The target is a YezG family immunity protein from Nocardiopsaceae.

Target sequence: MNVEGTQEHLQKIGTVLFGSAPEGWTSVEARMSAVGHVGQCLVYVSPGGRGETRITTPGKISGHFMRLRELMYHEGKGAWYTATFTLDNNGSFNVDYDYNDEPDFLPPEPGPHEYRLDHQRFPRDEEHIPEWLLQKLREAGQDRETP

Starting minibinder sequence: EEEEIDEELIEEIRDLFIEIADYASEFLEDSGEPAAERFFMRFTEDGGDYKLELAYERGKIEIRFTLNAKYESWDDFLEDVIVTLEELLDKLEQ

Here is the predicted structure of the unmutated complex.
């Protein structure tokens, strides 16, 4: 993992979110989901600590998330499917990376082929293939083997 | 048998497409409804016909490119796509 490259992308994401959050915000959260050649980013803002309000995702952050994902490929363990970037109004941020849970996409969801492509590019050892992913990979393999 | 695609070309195309879409979004008025950003790329080859589908959605902005042409390899096709996207981005930035 390239530590300087990942820090650069994280700082750019933070800068965009800081500039895009509406007046009075206390925290902003960007949730990036990715598999194969599909990406989705949702952004939520919490003013005053009550409930989250979704805002239109600002431009210029999903590309940084995708580059971050590529840099964070962990040999044998794949790349993360979901990253959750949380920024406080004091400029502090935290990022959670989820390598193992099935990503939650708005419909239409990515097909099994996207998971196969992702596995080809970011391979996982068998011990790091969750059952839901194994099922996706089987479905994609059945399509390829059909005469 | 599937021809391997150069991942650096795919990454460049994605970055160019998202940047183009972001630029186009600045010229269009926001509907006021909160929206996810979503993108999708699909690379399909059949008998020397190379097809690239690019889709981007954010708010009221929907951008879809479909490119389909005869080429001898993914690399040849995608390198020309990159040149085309770079030229489009240049025109948008003027």

All structures and binding effects described here are predicted by computation, not measured in a laboratory.

## Mutant 1

The starting design is the first template, the best binder so far, and it receives E11K+D15E+P34K+A36Y. In its first helix, Glu11 forms salt bridges with target Arg67 and Arg121 but lies near target Glu70, and Asp15 also pairs with Arg67. Binder loop residues Pro34 and Ala36 touch the target's Arg54/Ile55 and Leu42, respectively.

Predicted engagement of the target persists essentially unchanged, so the template stays. Lys11 pairs with Glu70 but faces Arg67, probably trading one repulsion for another, while Glu15 keeps its salt bridge. Lys34 has no stable partner, and Tyr36 reaches target Leu106.

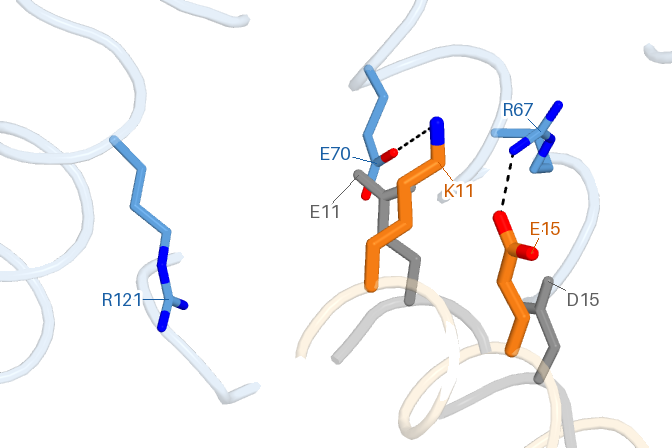
E11K and D15E beside target Arg67, Glu70 and Arg121, with old side chains in gray, new ones in orange and target residues in blue. In every panel, a dashed line is a polar contact in that particular model; some don't hold up in repeat predictions, and the text doesn't count them.

## Mutant 2

E11V+F39Y removes the charge at binder position 11 and adds a hydroxyl to Phe39. This residue, in the binder's first strand, rests against target Met32, Val38, Gly39 and Met66 and shares a backbone hydrogen bond with Gly39.

The pair may leave the binder about as potent as the template, which is retained. Val11 lies against Arg67 and Glu70, and Tyr39 keeps the ring's contacts except Met32. The salt bridges of Glu11 appear dispensable, perhaps because repulsion from Glu70 offsets them.

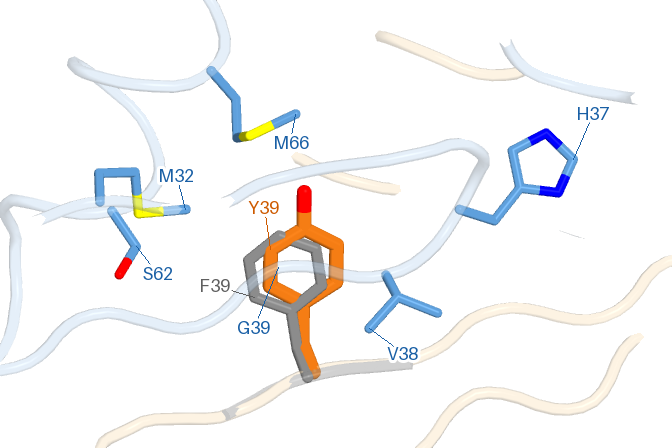
F39Y among target Met32, Val38, Gly39 and Met66.

## Mutant 3

Consider E11V+P34G+A36P+E37A. Alongside Glu11, Pro34 and Ala36, it replaces binder Glu37, which bonds backbone to backbone with target Cys41, touches Thr57 and hydrogen-bonds to Ser62.

The combination is predicted to help binding and becomes the template. Val11 touches Glu70, Gly34 keeps a backbone bond to Arg54, and Pro36 spans target Leu42 and Leu106. Ala37 gives up Ser62 but holds Cys41 and Thr57. Proline may stiffen the approach to the strand, and alanine may avoid a partly buried charge, but no change can be credited alone.

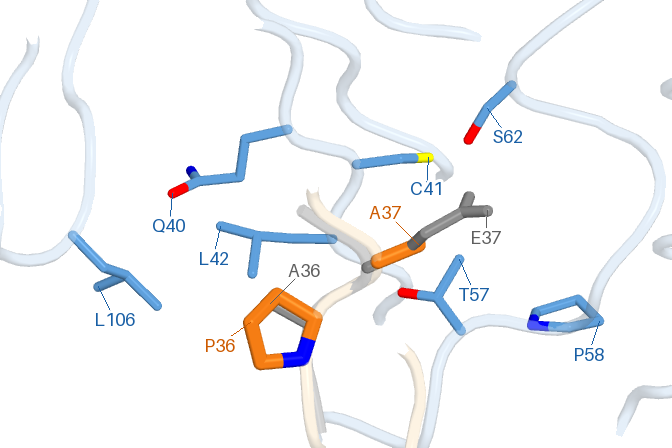
E37A and A36P near target Cys41, Leu42, Thr57, Ser62 and Leu106.

## Mutant 4

D15L+D22L replaces two acids in the binder's helix. Asp15 pairs with target Arg67, while Asp22 touches target Gly59 and Lys60 and hydrogen-bonds to the Lys60 backbone.

The mutant is expected to lose much of its affinity and is discarded. No reliable bound arrangement emerges. Leucine side chains can form neither salt bridges nor hydrogen bonds, so the helix probably loses its polar anchors.

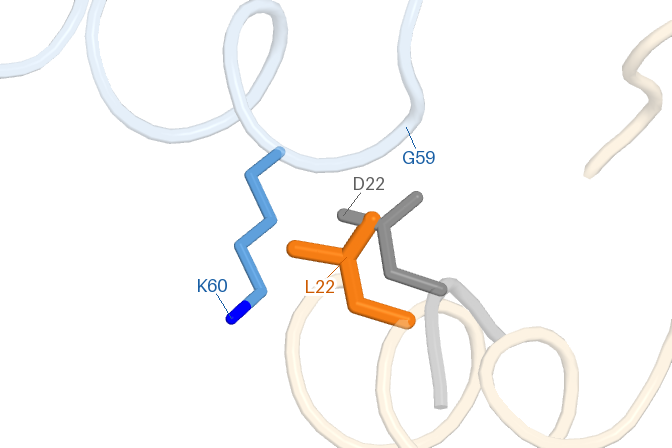
D22L beside target Gly59 and Lys60.

## Mutant 5

In E7D+D15E+A37G+F40W, the binder residues replaced are Glu7, salt-bridged to target Arg121; Asp15, paired with Arg67; Ala37, bonded to Cys41; and Phe40, touching Val38.

Engineered into the template, these changes greatly loosen predicted binding and are dropped. The complex cannot be modelled with confidence. Glu15 was tolerated in mutant 1, so a shortened acid, a flexible glycine in the strand or a bulky tryptophan is the likelier cause.

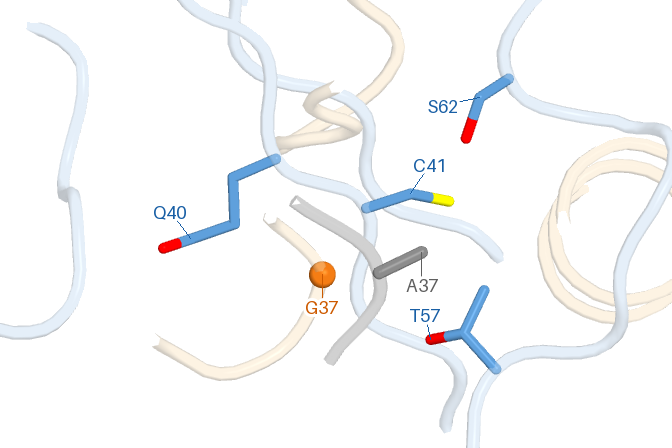
A37G laid onto the template's pose, near target Gln40, Cys41, Thr57 and Ser62.

## Mutant 6

A37S+R38T alters neighbours in the binder's strand. Ala37 contacts target Cys41 and Thr57, while Arg38 lies along target Gln40 and hydrogen-bonds to the backbone of Leu106, Pro107 and Pro108.

Predicted binding holds, and the template stands. Ser37 keeps alanine's contacts. Thr38 cannot reach the proline-rich loop but hydrogen-bonds to Gln40. That bond, with threonine's preference for strands, may compensate.

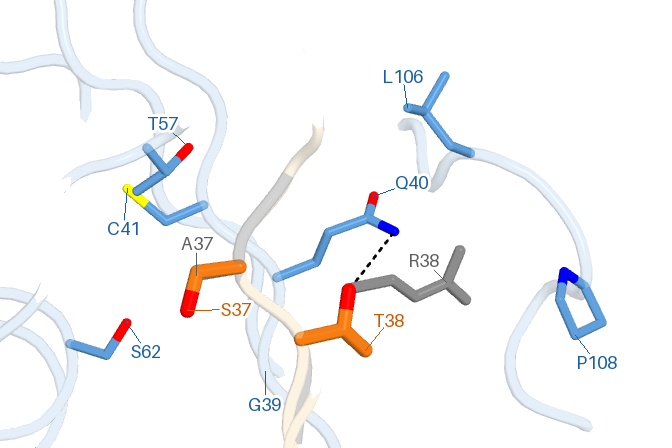
A37S and R38T near target Gln40, Cys41, Thr57, Leu106 and Pro108.

## Mutant 7

D15K+R38W+F39H+F40N reverses the binder charge facing target Arg67. It also replaces Arg38, which reaches the target's Leu106 loop, Phe39, seated against Val38 and Met66, and Phe40, touching Val38.

Modelled engagement wanes sharply, with no dependable placement of the binder, and the mutant is rejected. Lysine would probably repel Arg67, and histidine and asparagine suit a nonpolar surface poorly, though the effects cannot be separated.

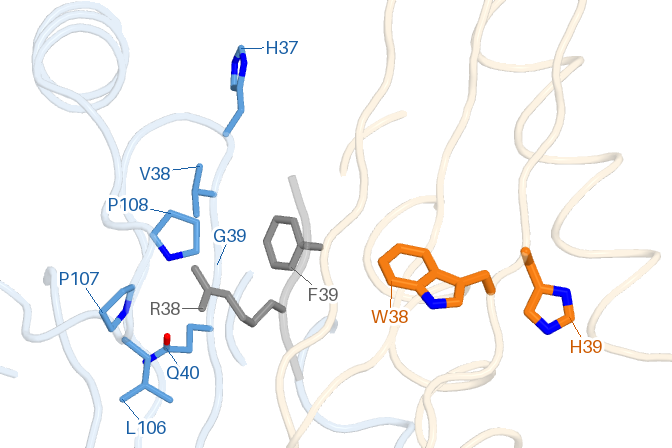
F39H and R38W laid onto the template's pose, near target Val38, Gly39, Gln40 and Leu106 to Pro108.

## Mutant 8

R38S+F43W shortens binder Arg38, the link to target Gln40 and the Leu106 loop, and enlarges Phe43, which leans on target His37.

These changes may render the binder less potent than the template, so neither is kept. Ser38 hydrogen-bonds to Gln40, Trp43 still meets His37, and binder Arg58 leaves target Thr57 and Pro58. Thr38 made the same bond without penalty, so serine's weaker strand preference or tryptophan's bulk may be responsible.

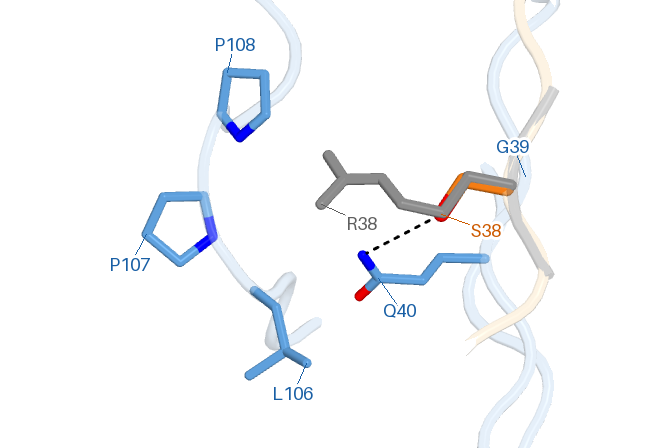
R38S near target Gln40, Leu106, Pro107 and Pro108.

## Mutant 9

Now take D15L+F39L. Binder Asp15 supplies the salt bridge to target Arg67, and Phe39 covers target Val38, Gly39 and Met66.

The pair is predicted to hurt binding severely and is set aside. Leu15 still touches Arg67 but cannot balance its charge. Leu39 retains only the backbone bond to Gly39, suggesting that leucine is too short to replace the ring.

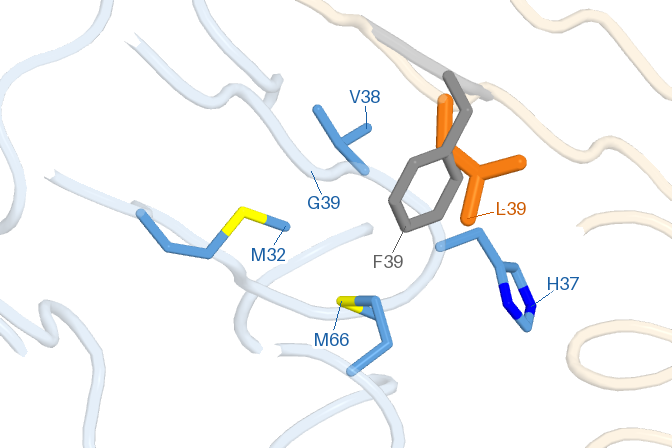
F39L among target Met32, Val38, Gly39 and Met66.

## Mutant 10

F40Q+M41E makes the binder's strand more polar. Phe40 touches target Val38, while Met41 rests on target His37 and pairs with its backbone.

The mutant is expected to lose affinity heavily and is not adopted. Its position on the target is uncertain. Losing adjacent hydrophobic side chains may weaken the interface, the binder's own fold or both.

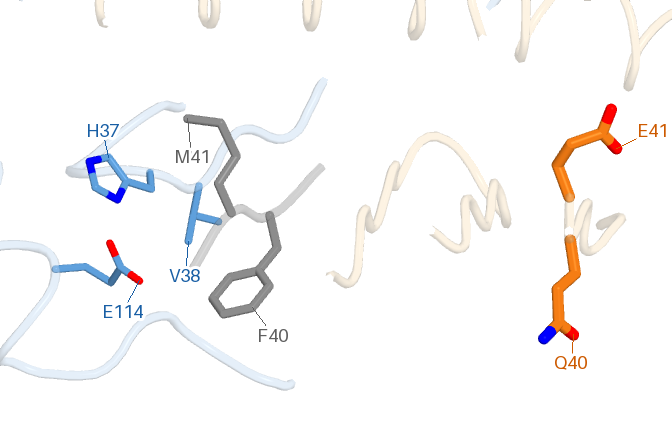
M41E and F40Q laid onto the template's pose, near target His37, Val38 and Glu114.

## Mutant 11

E26L+A35L replaces binder Glu26, which only grazes target Lys60, and Ala35, whose backbone bonds to that of target Thr57.

Built into the template, the pair loosens predicted binding and goes no further. Leu26 finds no lasting partner, and binder Asp22 no longer rests against Lys60. Leu35 keeps the Thr57 bond and adds a backbone bond to Thr56. The contacts do not clearly explain the loss, though removing an acid near Lys60 could contribute.

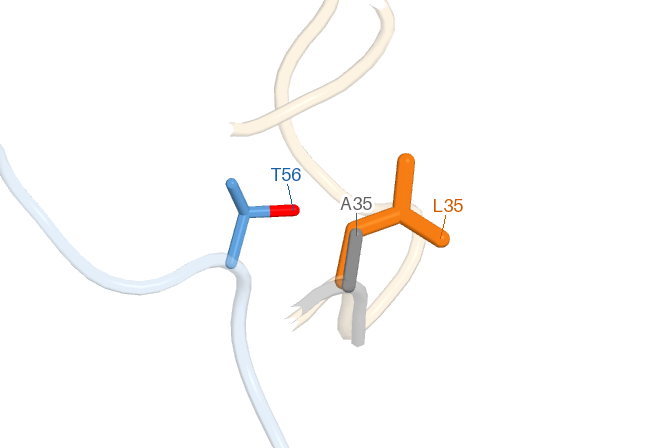
A35L beside target Thr56.

## Mutant 12

E7S+E33G+A35I+R38A affects binder Glu7, paired with target Arg121; Glu33, brushing Thr56; Ala35, bonded to Thr57; and Arg38, reaching Gln40 and the Leu106 loop.

Predicted binding worsens greatly, and the template stays. Ser7 touches Arg121 without a salt bridge, Gly33 skims Arg54, and Ile35 keeps its backbone bond. Ala38 touches Gln40 but offers no side-chain hydrogen bond. The lost polar interactions are plausible causes.

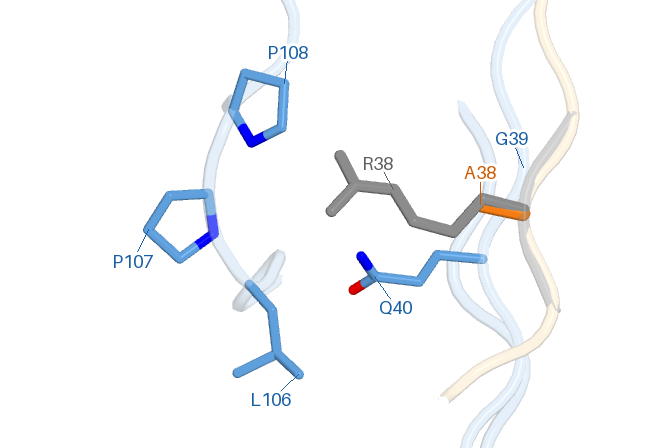
R38A near target Gln40, Leu106, Pro107 and Pro108.

## Mutant 13

G32H+M41H places histidine at binder Gly32, in marginal contact with target Thr56, and at Met41, which lies against target His37.

Computed engagement falls steeply, no trustworthy complex results, and the changes are dropped. The loop may need glycine's flexibility, or a polar ring may fit poorly where the pliable methionine sat.

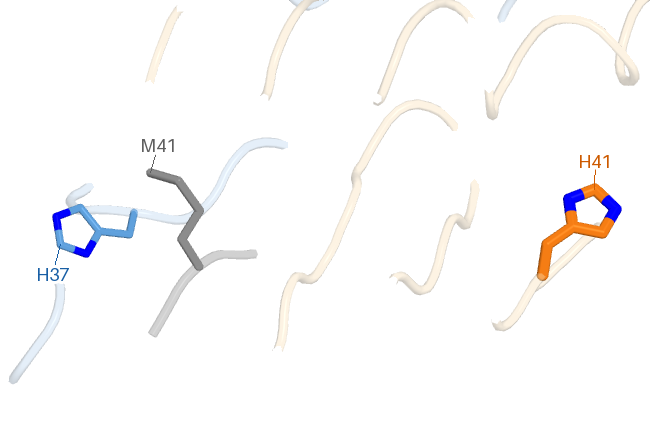
M41H laid onto the template's pose, beside target His37.

## Mutant 14

P36L+F40Q replaces binder Pro36, lying against target Leu42 and Leu106, and Phe40, next to target Val38.

The pair may make the binder less potent and is not carried forward. Leu36 keeps both leucine contacts and adds target Gln40, which binder Arg38 leaves. Binder Gln40 still touches Val38. Proline's rigidity or phenylalanine's hydrophobicity may be missed. The milder loss here suggests that M41E contributed in mutant 10.

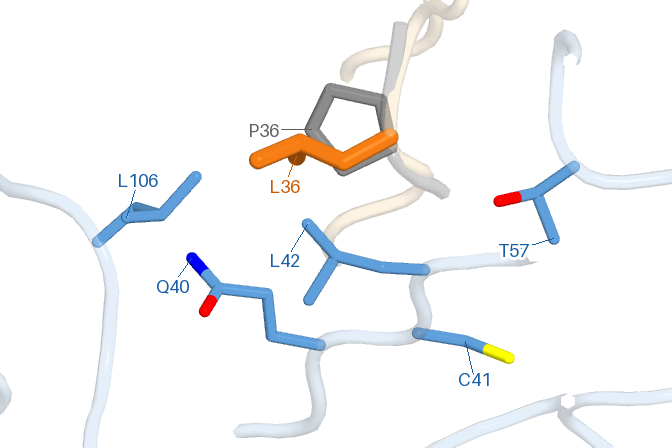
P36L near target Gln40, Leu42 and Leu106.

## Mutant 15

Turn to R38T+F39Y+M41A+F43P. Binder Arg38 contacts target Gln40 and the Leu106 loop, Phe39 covers Val38 and Met66, and Met41 and Phe43 both meet His37.

The set is predicted to hurt binding badly and is discarded, with no convincing bound structure. Thr38 and Tyr39 were each tolerated earlier, which points to the other changes. Alanine would remove packing against His37, and proline, lacking a backbone NH, could disrupt the strand.

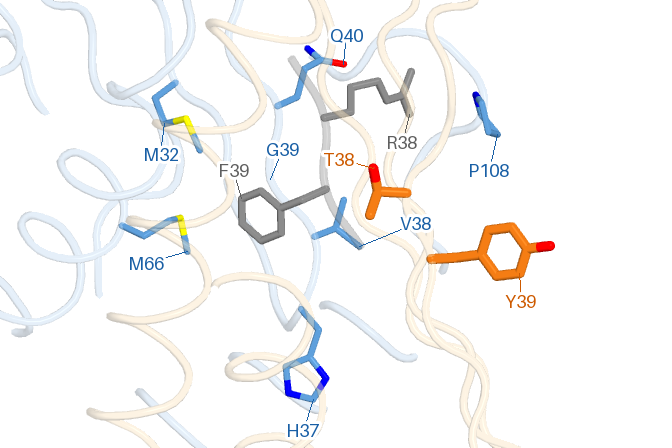
F39Y and R38T laid onto the template's pose, near target Val38, Gly39, Gln40, Met66 and Pro108.

## Mutant 16

I18F+S25Y puts aromatic rings on the binder's helix. Ile18 touches target Gly63, whereas Ser25 has no consistent target contact.

The mutant is expected to gain affinity and becomes the template. Phe18 covers both Ser62 and Gly63, and binder Phe39 regains target Met32, although Phe40 leaves Val38. Glycine leaves room on the target helix that a flat ring could fill. Tyr25 makes no steady contact, but an indirect contribution cannot be excluded.

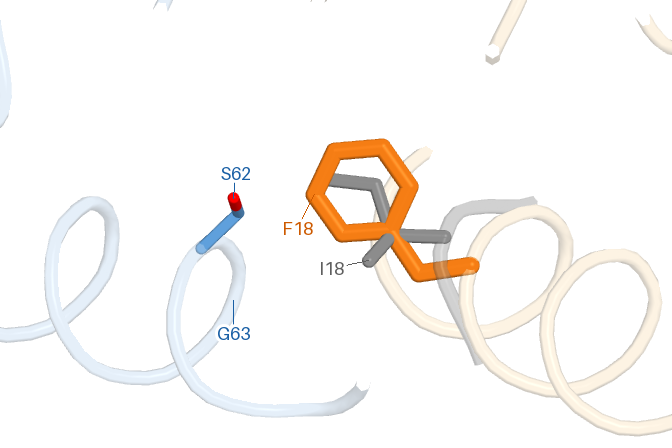
I18F beside target Ser62 and Gly63.

## Mutant 17

D22I+A35M replaces binder Asp22, which touches target Gly59 and bonds to the Lys60 backbone, and Ala35, backbone-paired with target Thr57.

Introduced into the new template, the pair markedly loosens predicted binding and is rejected. Ile22 touches Gly59 and Lys60 but loses the hydrogen bond. Met35 keeps Thr57 and adds a backbone bond to Thr56, as Leu35 did, again without net benefit. Position 22 may need a polar group, or position 35 a small one.

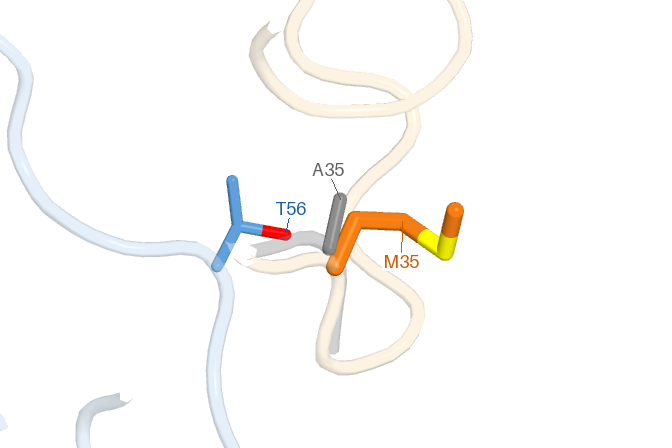
A35M beside target Thr56.

## Mutant 18

E7A+G34S+F39L+R58F alters binder Glu7, paired with target Arg121; Gly34, now bonded to Thr56; Phe39, against Met32, Val38, Gly39 and Met66; and Arg58, against Pro58 and Gly59.

Predicted binding worsens substantially, leaving the template in place. Ala7 and Phe58 lose steady contact, and Ser34 moves against Arg54 and Ile55. Leu39 again keeps only its backbone bond, consistent with a need for the ring, though the lost salt bridge may also matter.

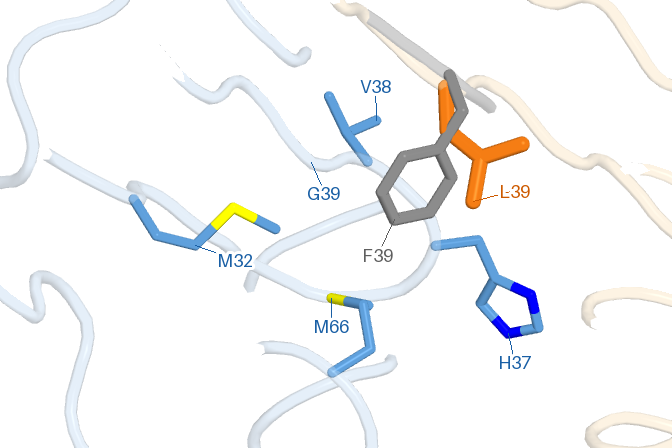
F39L near target Met32, Val38, Gly39 and Met66.

## What the target asks of a binder

The best design is mutant 16, which carries E11V+I18F+S25Y+P34G+A36P+E37A. It is predicted to bind better than the starting design, with a confidently modelled interface.

Final sequence: EEEEIDEELIVEIRDLFFEIADYAYEFLEDSGEGAPARFFMRFTEDGGDYKLELAYERGKIEIRFTLNAKYESWDDFLEDVIVTLEELLDKLEQ

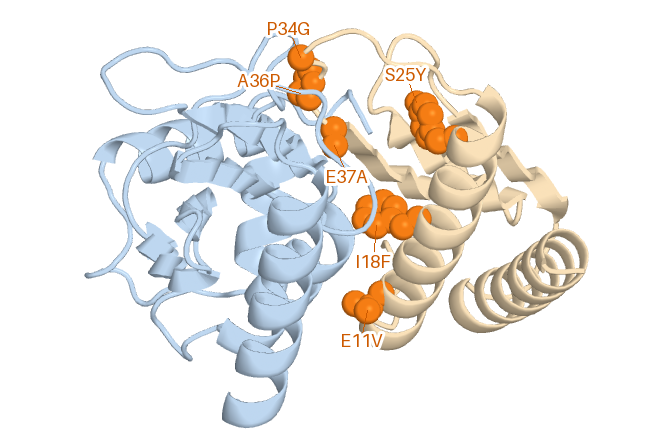
The final complex, with the target in pale blue, the binder in pale orange and side chains that differ from the start as orange spheres.

The predictions favor a binder strand whose residues 37, 39 and 41 pair with the backbone of target Cys41, Gly39 and His37. Along it, they favor alanine or serine at 37, arginine or threonine at 38, and phenylalanine or tyrosine at 39 against target Val38 and Met66. Hydrophobic Phe40 is best retained, as are Met41 and Phe43 beside target His37. The preferred preceding loop has Gly34, Ala35 and Pro36, the last against target Leu42 and Leu106.

On the binder's helix, the predictions favor Glu7 facing target Arg121, an acid at 15 facing Arg67, Asp22 at the Lys60 backbone and Phe18 over Ser62 and Gly63. Position 11 needs no charge.

They disfavor removing those helix acids, leucine or histidine at 39, polar replacements at 40 and 41, larger side chains at 35, and glycine or proline within the strand. Because every mutant combines changes, these preferences are inferences, firmest where a pattern recurs.